Side-chain changes in an antibody against an archaeal regulator

How can an antibody hold a surface where charged side chains lie among aromatic and aliphatic ones? Covering the nonpolar groups is favorable, but any charge stripped of water along the way needs a partner. A putative transcriptional regulator from unclassified Candidatus Bathyarchaeota poses this problem for an antibody Fv.

Target sequence: MIRVIESLLQGLHGPIILWLLRQAPLHGYGLMKELSRLTGRNLGPSIVYPFLHRLEENDLVESIWVRHEGRSRRYYSLTKKGEALLKRIRYLFHNRLSEVLNDFLSEESS

Starting Fv: VH: QVQLVQSGAEVKKPGASVKVSCKAFGYDFAEHNLHWVRQAPGQGLEWVGWILPIIAKTRYAQKFQGRVTMTRDTSISTAYMELSRLRSDDTAVYYCARMRSIETKPLDSWGQGTMVTVSS VL: DIQMTQSPSSVSASVGDRVTIACQASQYIFDYLNWYQQRPGKAPQLLIYKASTLQSGVPSRFSGSGSGTDFTLTINSLQPEDFATYYCQQGFDPPYTFGGGTKLEIK

This is the structural model for those sequences.
């Protein structure tokens, strides 16, 4: 039971990262902070950066190193392919999984 | 003190372009999204787009895609919005506004506005 | 695009009155709702963000409530400086659309 919930949350890390990067480009710490807030878990670099690496390998996100006032930061942005994938994920939830998801979000058991 | 100071009023003919500037004070200009919002006389607020200055990434409302270009010069903490192929219904006050954070994206500091009038 | 519908479009009230302004989103936006005040001839100013959190320096007579699709701005004990136009804005999905505005006028 607990492993099923953890597997579900881990499966959502990628989609949530895509969702966050559609909002605005973010650096790595910004992503870790927002992902932890949204999932209610303390997610650190050892969890988040492997997901970012996989997303970048698949051309779903891209990154750029930026030097500003003597500091280097790596900003992540959503690619066109990443936006298309996020759109397909939204379609899946709304049109294929909606019966199950609506029941999960319902507090009525009539 | 966060402050955004915009360029002065413009009068343009249909078909021309306009470029409005927005100079930022009192915060790290490069690291906050800067939004552009317009308001036609006697009308409501309309979102145009944003720029994130540190990487020059932009997003525009579809209505303006192909006619609007947002740029910046981080060395002088200044953002620019250029609107081309102007029409009379582009007559509006154009505001720049700083986004506080990605959480709910509130616009917590606004420029004074720049009136752009398009008339023949 | 998410459409934001404000009601009423205008309201007349007296100093000391309690006024409520409604804002409805065309889809679920959680608490991604911000409220702005615009006095005549001035730029908008942020009043409330995240549906119910007061911006620093905003008087406590202002409050916001709601989540999902239905939101309310309330002004308790209306003051002379509160006669302005009020806008809601969703911050959930671009374009970040505004409501049509509610003009609050002195009776």
């Amino acid at each position: 039971m607990i492993r099923v919930i953890e597997s579900l949350l881990q499966g959502l890390h990628g989609p949530i990262i895509l969702w966050l990067l559609r909002q605005a480009p973010l650096h790595g710490y910004g992503l870790m902070k927002e992902l932890s807030r949204l999932t209610g878990r303390n997610l650190g670099p050892s969890i988040v950066y492997p997901f970012l690496h996989r997303l970048e390998e698949n051309d779903l996100v891209e990154s750029i190193w930026v030097r500003h006032e003597g500091r280097s930061r790596r900003y992540y942005s959503l690619t066109k392919k990443g936006e298309a994938l996020l759109k397909r994920i939204r379609y899946l939830f709304h049109n294929r999984l909606s019966e199950v998801l609506n029941d999960f979000l319902s507090e009525e058991s009539s | 003190q966060v402050q955004l100071v915009q360029s002065g009023a413009e009068v343009k003919k249909p078909g021309a372009s306009v470029k409005v500037s927005c100079k930022a004070f009192g915060y790290d200009f490069a690291e906050h999204n800067l939004h552009w919002v317009r308001q036609a006389p006697g009308q409501g607020l309309e979102w145009v787009g944003w720029i994130l200055p540190i990487i020059a990434k932009t997003r525009y409302a579809q209505k303006f895609q192909g006619r609007v270009t947002m740029t910046r010069d981080t060395s002088i903490s200044t953002a620019y919005m250029e609107l081309s192929r102007l029409r009379s219904d582009d007559t509006a006050v154009y505001y720049c506004a700083r986004m506080r954070s990605i959480e709910t994206k509130p616009l917590d500091s606004w420029g004074q506005g720049t009136m752009v009038t398009v008339s023949s | 695009d998410i459409q934001m519908t404000q009601s009423p479009s205008s309201v007349s009230a007296s100093v000391g009155d309690r006024v409520t302004i409604a804002c409805q989103a065309s889809q679920y936006i959680f608490d991604y709702l911000n409220w702005y005040q615009q006095r005549p001839g001035k730029a908008p100013q942020l009043l409330i963000y995240k549906a119910s959190t007061l911006q620093s320096g905003v008087p406590s007579r202002f409050s916001g409530s709601g989540s999902g699709t239905d939101f309310t701005l309330t002004i308790n004990s209306l003051q002379p400086e509160d006669f302005a136009t009020y806008y809601c804005q969703q911050g959930f999905d671009p374009p970040y659309t505004f409501g049509g505005g509610t003009k609050l006028e002195i009776k």

Every structure and outcome here is computed, and none is measured. Residues are numbered sequentially along each chain, without an antibody numbering scheme.

1. Does light-chain Y32N, in CDR-L1, gain or lose affinity compared with the starting design? Result: Neither; predicted affinity is conserved. The tyrosine only grazes target Trp19 and Arg37, and asparagine makes no lasting contact, so there is probably little to lose. The starting design stays.

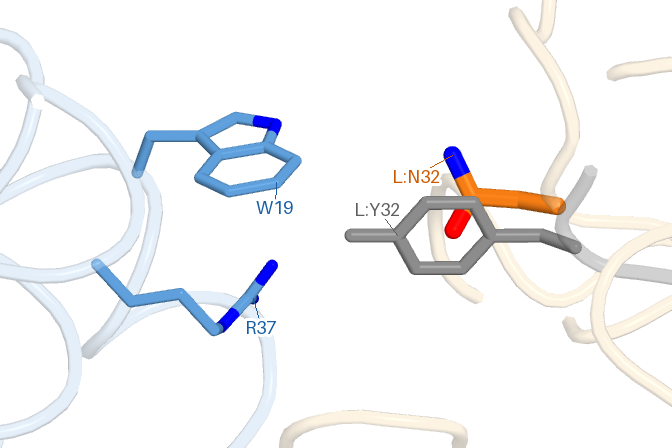
Light-chain Y32N beside target Trp19 and Arg37, with the old side chain gray, the new one orange and target residues blue. The close-ups each come from a single predicted structure, whose polar contacts are dashed; the text goes by what most predictions agree on, which may be fewer bonds.

2. Does heavy-chain K105R/light-chain P94L reduce affinity? Result: No, predicted affinity increases. In CDR-H3, lysine hydrogen-bonds to and rests against target Gln23, whereas arginine only brushes Trp19, Leu20 and Gln23. In CDR-L3, proline lies against target Arg22, whereas leucine contacts both Arg22 and Gln23 and forms backbone hydrogen bonds to them. Replacing proline frees a backbone NH, which may help, but neither change is tested alone. Both are carried forward.

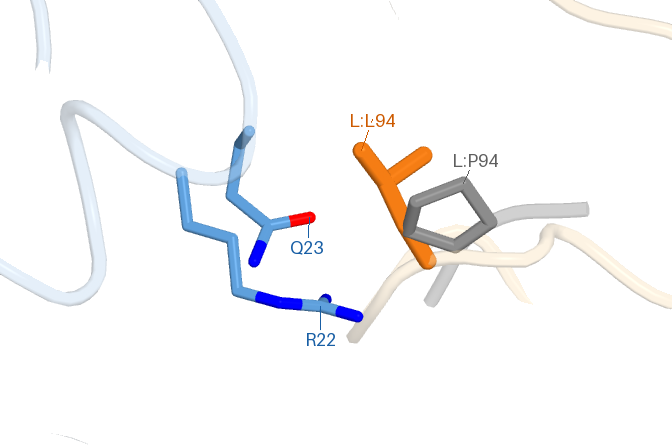
Light-chain P94L with target Arg22 and Gln23.

3. Should we expect heavy-chain L52I, in CDR-H2, to boost binding? Result: No, expect a decline. Leucine touches target Pro25 and Tyr75, while isoleucine reaches only Pro25. Branching nearer the backbone seems to cost the contact with the aromatic ring, and leucine stays.

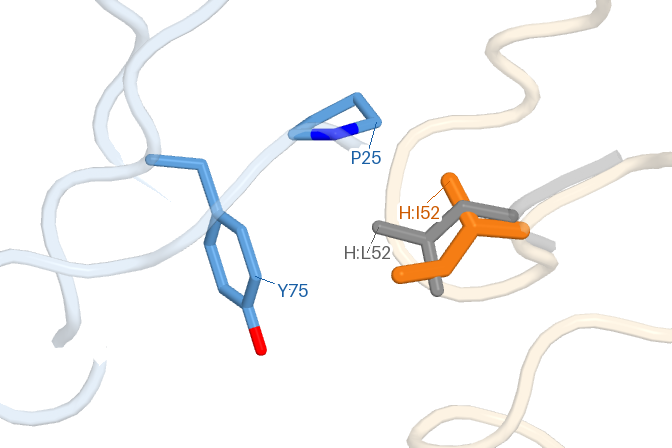
Heavy-chain L52I with target Pro25 and Tyr75.

4. Does light-chain L94Y gain or lose affinity compared with the best design so far? Result: Neither; modelled affinity holds. Tyrosine gives up leucine's contacts with target Arg22 but still lies against Gln23 and hydrogen-bonds to its backbone. Heavy-chain Arg105 also engages target Gln23, perhaps offsetting contacts that other binder residues lose there. Leucine is retained.

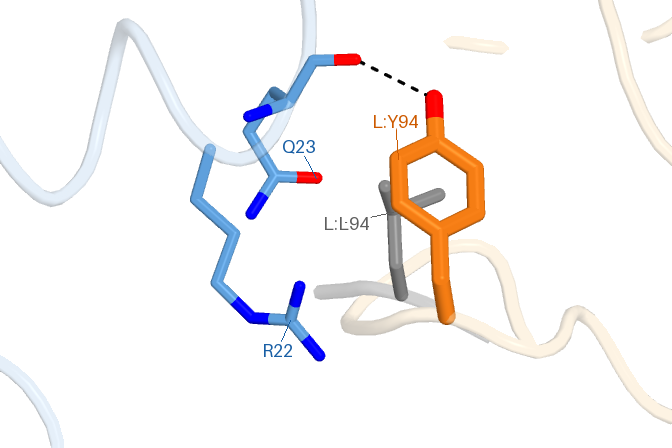
Light-chain L94Y with target Arg22 and Gln23.

5. Does light-chain D93L, in CDR-L3, reduce affinity? Result: Yes, predicted affinity decreases. Aspartate forms salt bridges with target Arg22 and Arg90 and a hydrogen bond to Gln23. Leucine trades these for contact with target Trp19, apparently a poor exchange beside positive charges. The change is dropped.

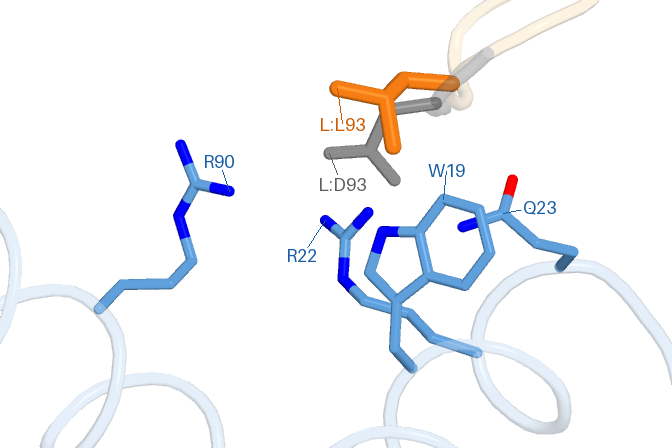
Light-chain D93L with target Trp19, Arg22, Gln23 and Arg90.

6. Is heavy-chain D28L/light-chain F92K likely to boost binding? Result: No, a decline is expected. In CDR-H1, leucine loses aspartate's hydrogen bond and packing with target His68. In CDR-L3, lysine gains a backbone hydrogen bond to target Gln23, but gives up phenylalanine's contact with Trp19 and brings a positive charge near Arg90. Either change could be responsible, and neither is kept.

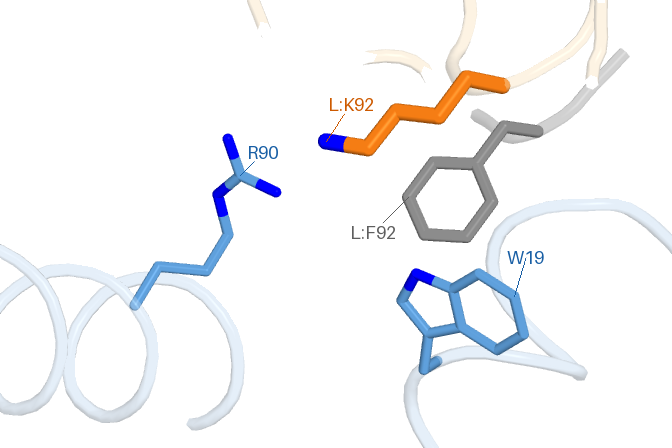
Light-chain F92K with target Trp19 and Arg90.

7. Does the heavy-chain N33L mutant gain or lose affinity? Result: It gains predicted affinity. This CDR-H1 asparagine only skims target Gln23 and Ala24, while leucine settles against Ala24. A nonpolar side chain plausibly suits the alanine methyl group better than an amide does. This mutant becomes the best design so far.

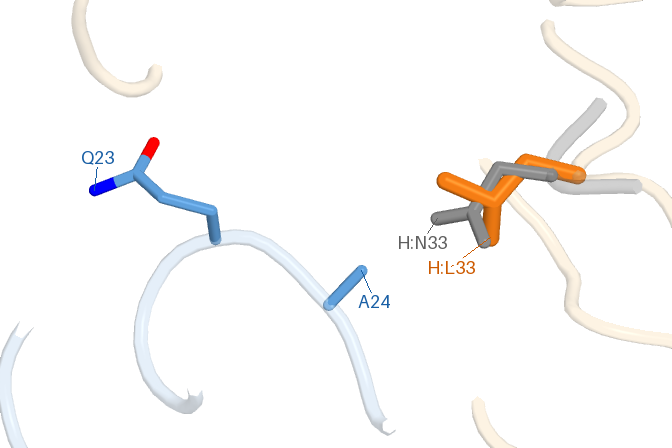
Heavy-chain N33L with target Gln23 and Ala24.

8. Does heavy-chain R59D, in CDR-H2, weaken binding? Result: No, computed affinity seems steady. Arginine pairs with target Glu83 and hydrogen-bonds to the backbone of Arg22, but sits near that residue's positive charge. Aspartate instead forms a salt bridge with target Arg22, while light-chain Asp93 loses its own bridge to it. The exchanges may cancel, and arginine stays.

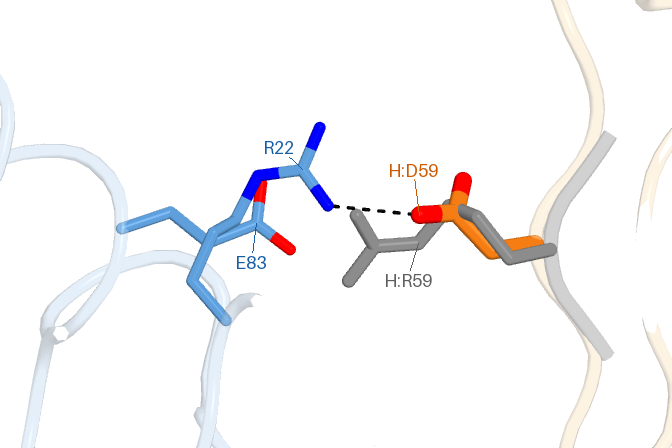
Heavy-chain R59D with target Arg22 and Glu83.

9. Should we expect heavy-chain I54T/R105W to boost binding? Result: No, expect a steep decline. In CDR-H2, threonine keeps isoleucine's contacts with target Val66 and Tyr75 but loses His68. Tryptophan replaces a lightly engaged arginine and leans on target Leu26. Meanwhile, heavy-chain Ile102 and Ile55 lose target Leu26 and Tyr75, respectively. Disturbed nonpolar packing is a plausible cause, though the two changes cannot be separated. Both are discarded.

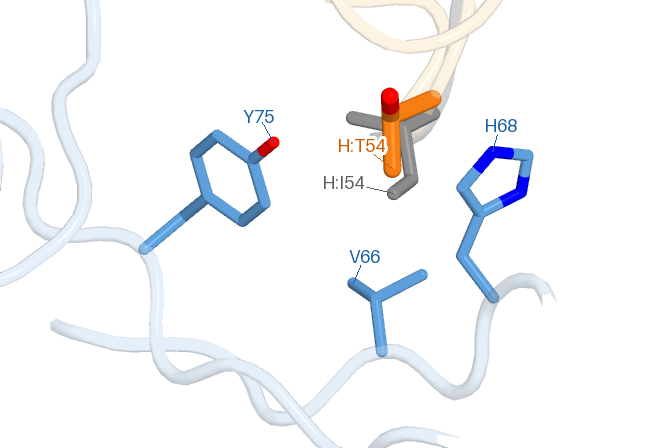
Heavy-chain I54T with target Val66, His68 and Tyr75.

10. Does heavy-chain L33Y gain or lose affinity against the best design so far? Result: It loses a great deal of predicted affinity. Tyrosine keeps leucine's contact with target Ala24, reaches Pro25 and hydrogen-bonds to its backbone. However, heavy-chain Leu52 loses target Pro25, and heavy-chain Arg59 loses its salt bridge. The ring may crowd its neighbors, and leucine remains.

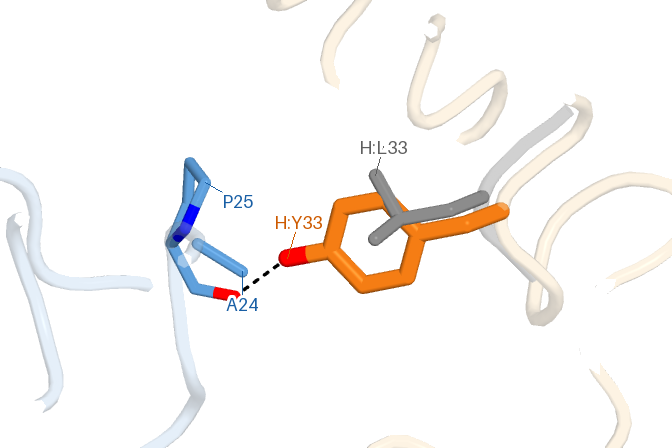
Heavy-chain L33Y with target Ala24 and Pro25.

11. Does light-chain Y96W, in CDR-L3, reduce affinity? Result: No, predicted affinity stays about level. Tyrosine makes only glancing contact with target Gln23, and tryptophan finds no steady partner, so neither ring appears to contribute much directly. Tyrosine is kept.

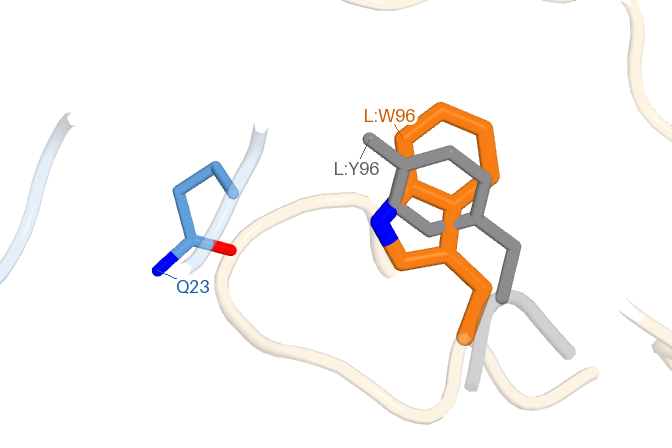
Light-chain Y96W with target Gln23.

12. Should heavy-chain R59A strengthen binding? Result: No, expect little difference. Alanine gives up the salt bridge to target Glu83 and the hydrogen bond to the Arg22 backbone, but also removes a positive charge near Arg22. As with the aspartate mutant, this suggests that arginine brings little net benefit. The change is not adopted.

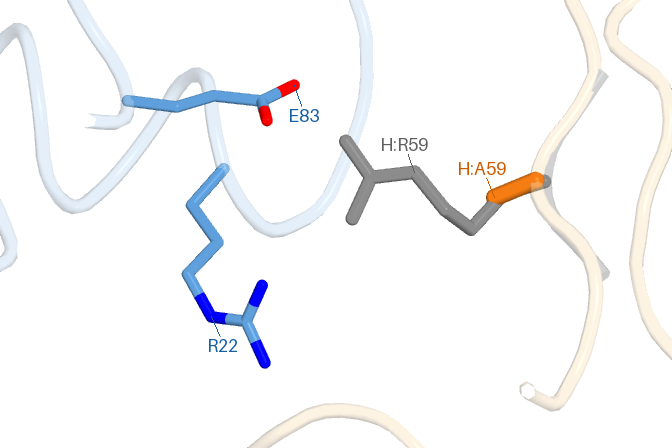
Heavy-chain R59A with target Arg22 and Glu83.

13. Does heavy-chain M99W, in CDR-H3, gain or lose affinity? Result: It is predicted to gain. Methionine has no stable contact, whereas tryptophan reaches target Ala24, taking over that contact from heavy-chain Trp50. Heavy-chain Ile102 also picks up target Leu20. The large ring probably fills space that methionine leaves open, and the change is carried forward.

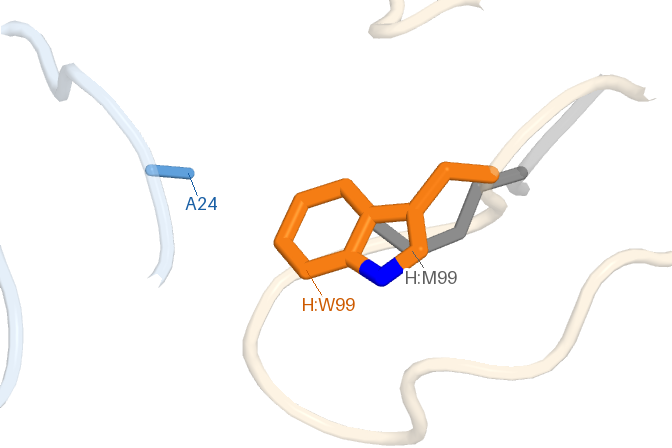
Heavy-chain M99W with target Ala24.

14. Does heavy-chain D28S lower affinity? Result: No, modelled affinity seems steady. Aspartate hydrogen-bonds to and rests on target His68 but lies near the negative Glu69; serine only grazes both. Lost contact and relieved repulsion may balance, although heavy-chain Glu31 now approaches target Glu69. Aspartate stays.

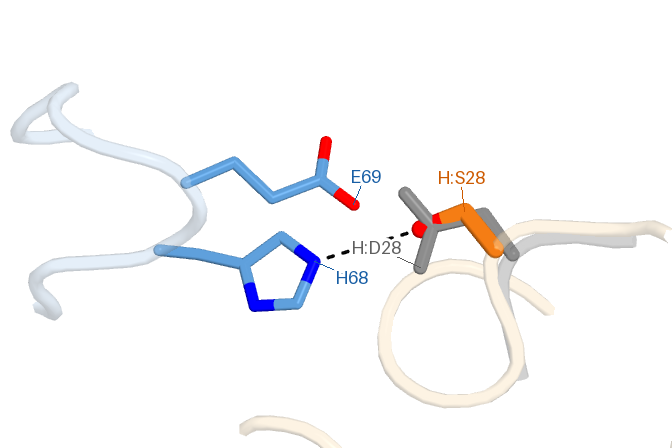
Heavy-chain D28S with target His68 and Glu69.

15. Should we expect a boost from heavy-chain R105V? Result: No, expect a large decline. Arginine only brushes target Trp19 and Gln23, and valine makes no steady contact, so local contacts do not explain the loss. The binder shifts on the target and, despite some new contacts, heavy-chain Ile55 loses target Tyr75 and heavy-chain Lys57 loses its salt bridge to target Glu62. Arginine may support the shape of CDR-H3, and it is retained.

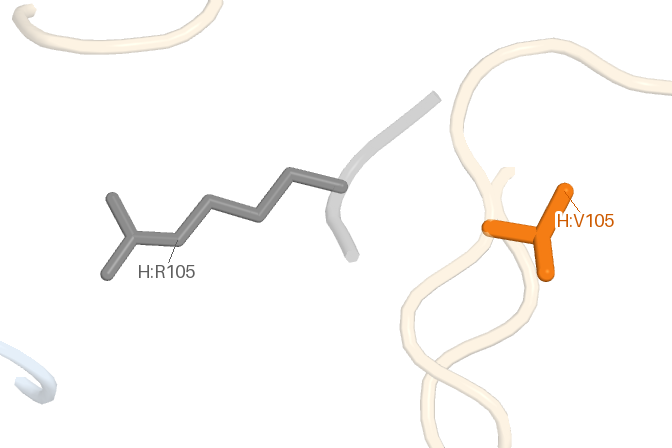
Heavy-chain R105V, with the old binder laid onto the new pose and no target residue near enough to draw.

16. Does heavy-chain L52F/light-chain Y32W gain or lose affinity? Result: Neither; predicted affinity is conserved. Phenylalanine keeps leucine's contacts with target Pro25 and Tyr75, consistent with a need to span both. Tryptophan only skims target Arg37, to which the tyrosine hydrogen-bonds in the best design so far. Opposing effects could be hidden in the pair, and neither change is kept.

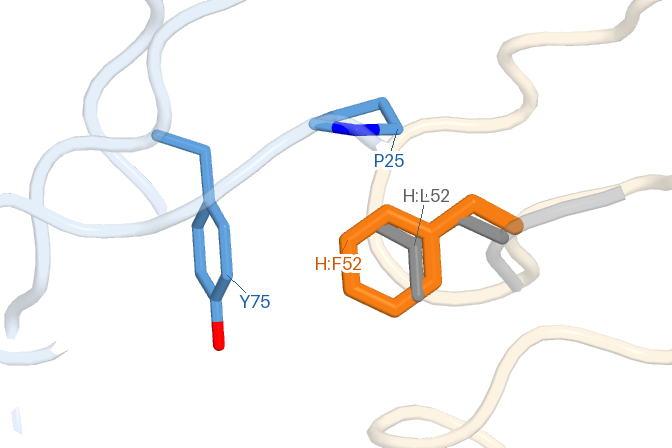
Heavy-chain L52F with target Pro25 and Tyr75.

The best design overall is mutant 13, which combines heavy-chain N33L/M99W/K105R with light-chain P94L. It is predicted to bind far better than the starting design, and its interface is modelled with confidence.

Final Fv: VH: QVQLVQSGAEVKKPGASVKVSCKAFGYDFAEHLLHWVRQAPGQGLEWVGWILPIIAKTRYAQKFQGRVTMTRDTSISTAYMELSRLRSDDTAVYYCARWRSIETRPLDSWGQGTMVTVSS VL: DIQMTQSPSSVSASVGDRVTIACQASQYIFDYLNWYQQRPGKAPQLLIYKASTLQSGVPSRFSGSGSGTDFTLTINSLQPEDFATYYCQQGFDLPYTFGGGTKLEIK

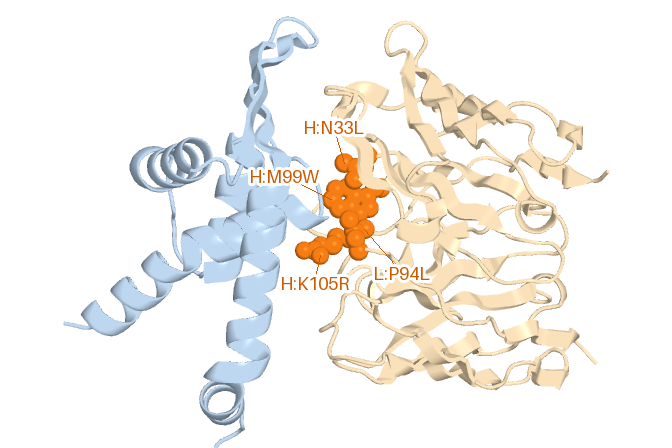
The whole final complex, with the target pale blue, the binder pale orange and side chains that differ from the start as orange spheres.

What does this target want from a binder? The predictions favor nonpolar cover for target Ala24, supplied by leucine at heavy-chain 33 and tryptophan at heavy-chain 99. They also favor a side chain at heavy-chain 52 that spans target Pro25 and Tyr75, with heavy-chain Ile54 and Ile55 extending that patch over the target's strands. Near target Arg22 and Arg90, they favor aspartate at light-chain 93. Its neighbors, light-chain Phe92 against target Trp19 and leucine or tyrosine at light-chain 94 against target Gln23, look useful, though the evidence for a benefit comes from paired changes. Heavy-chain 105 appears to need a long, positively charged side chain despite its light contact.

The predictions argue against tyrosine at heavy-chain 33, isoleucine at heavy-chain 52, valine at heavy-chain 105 and leucine at light-chain 93, as well as the pairs heavy-chain I54T/R105W and heavy-chain D28L/light-chain F92K. Heavy-chain 28 and 59 and light-chain 32 and 96 tolerate the single changes tried, so a modelled hydrogen bond or salt bridge does not by itself show that a position carries the interface.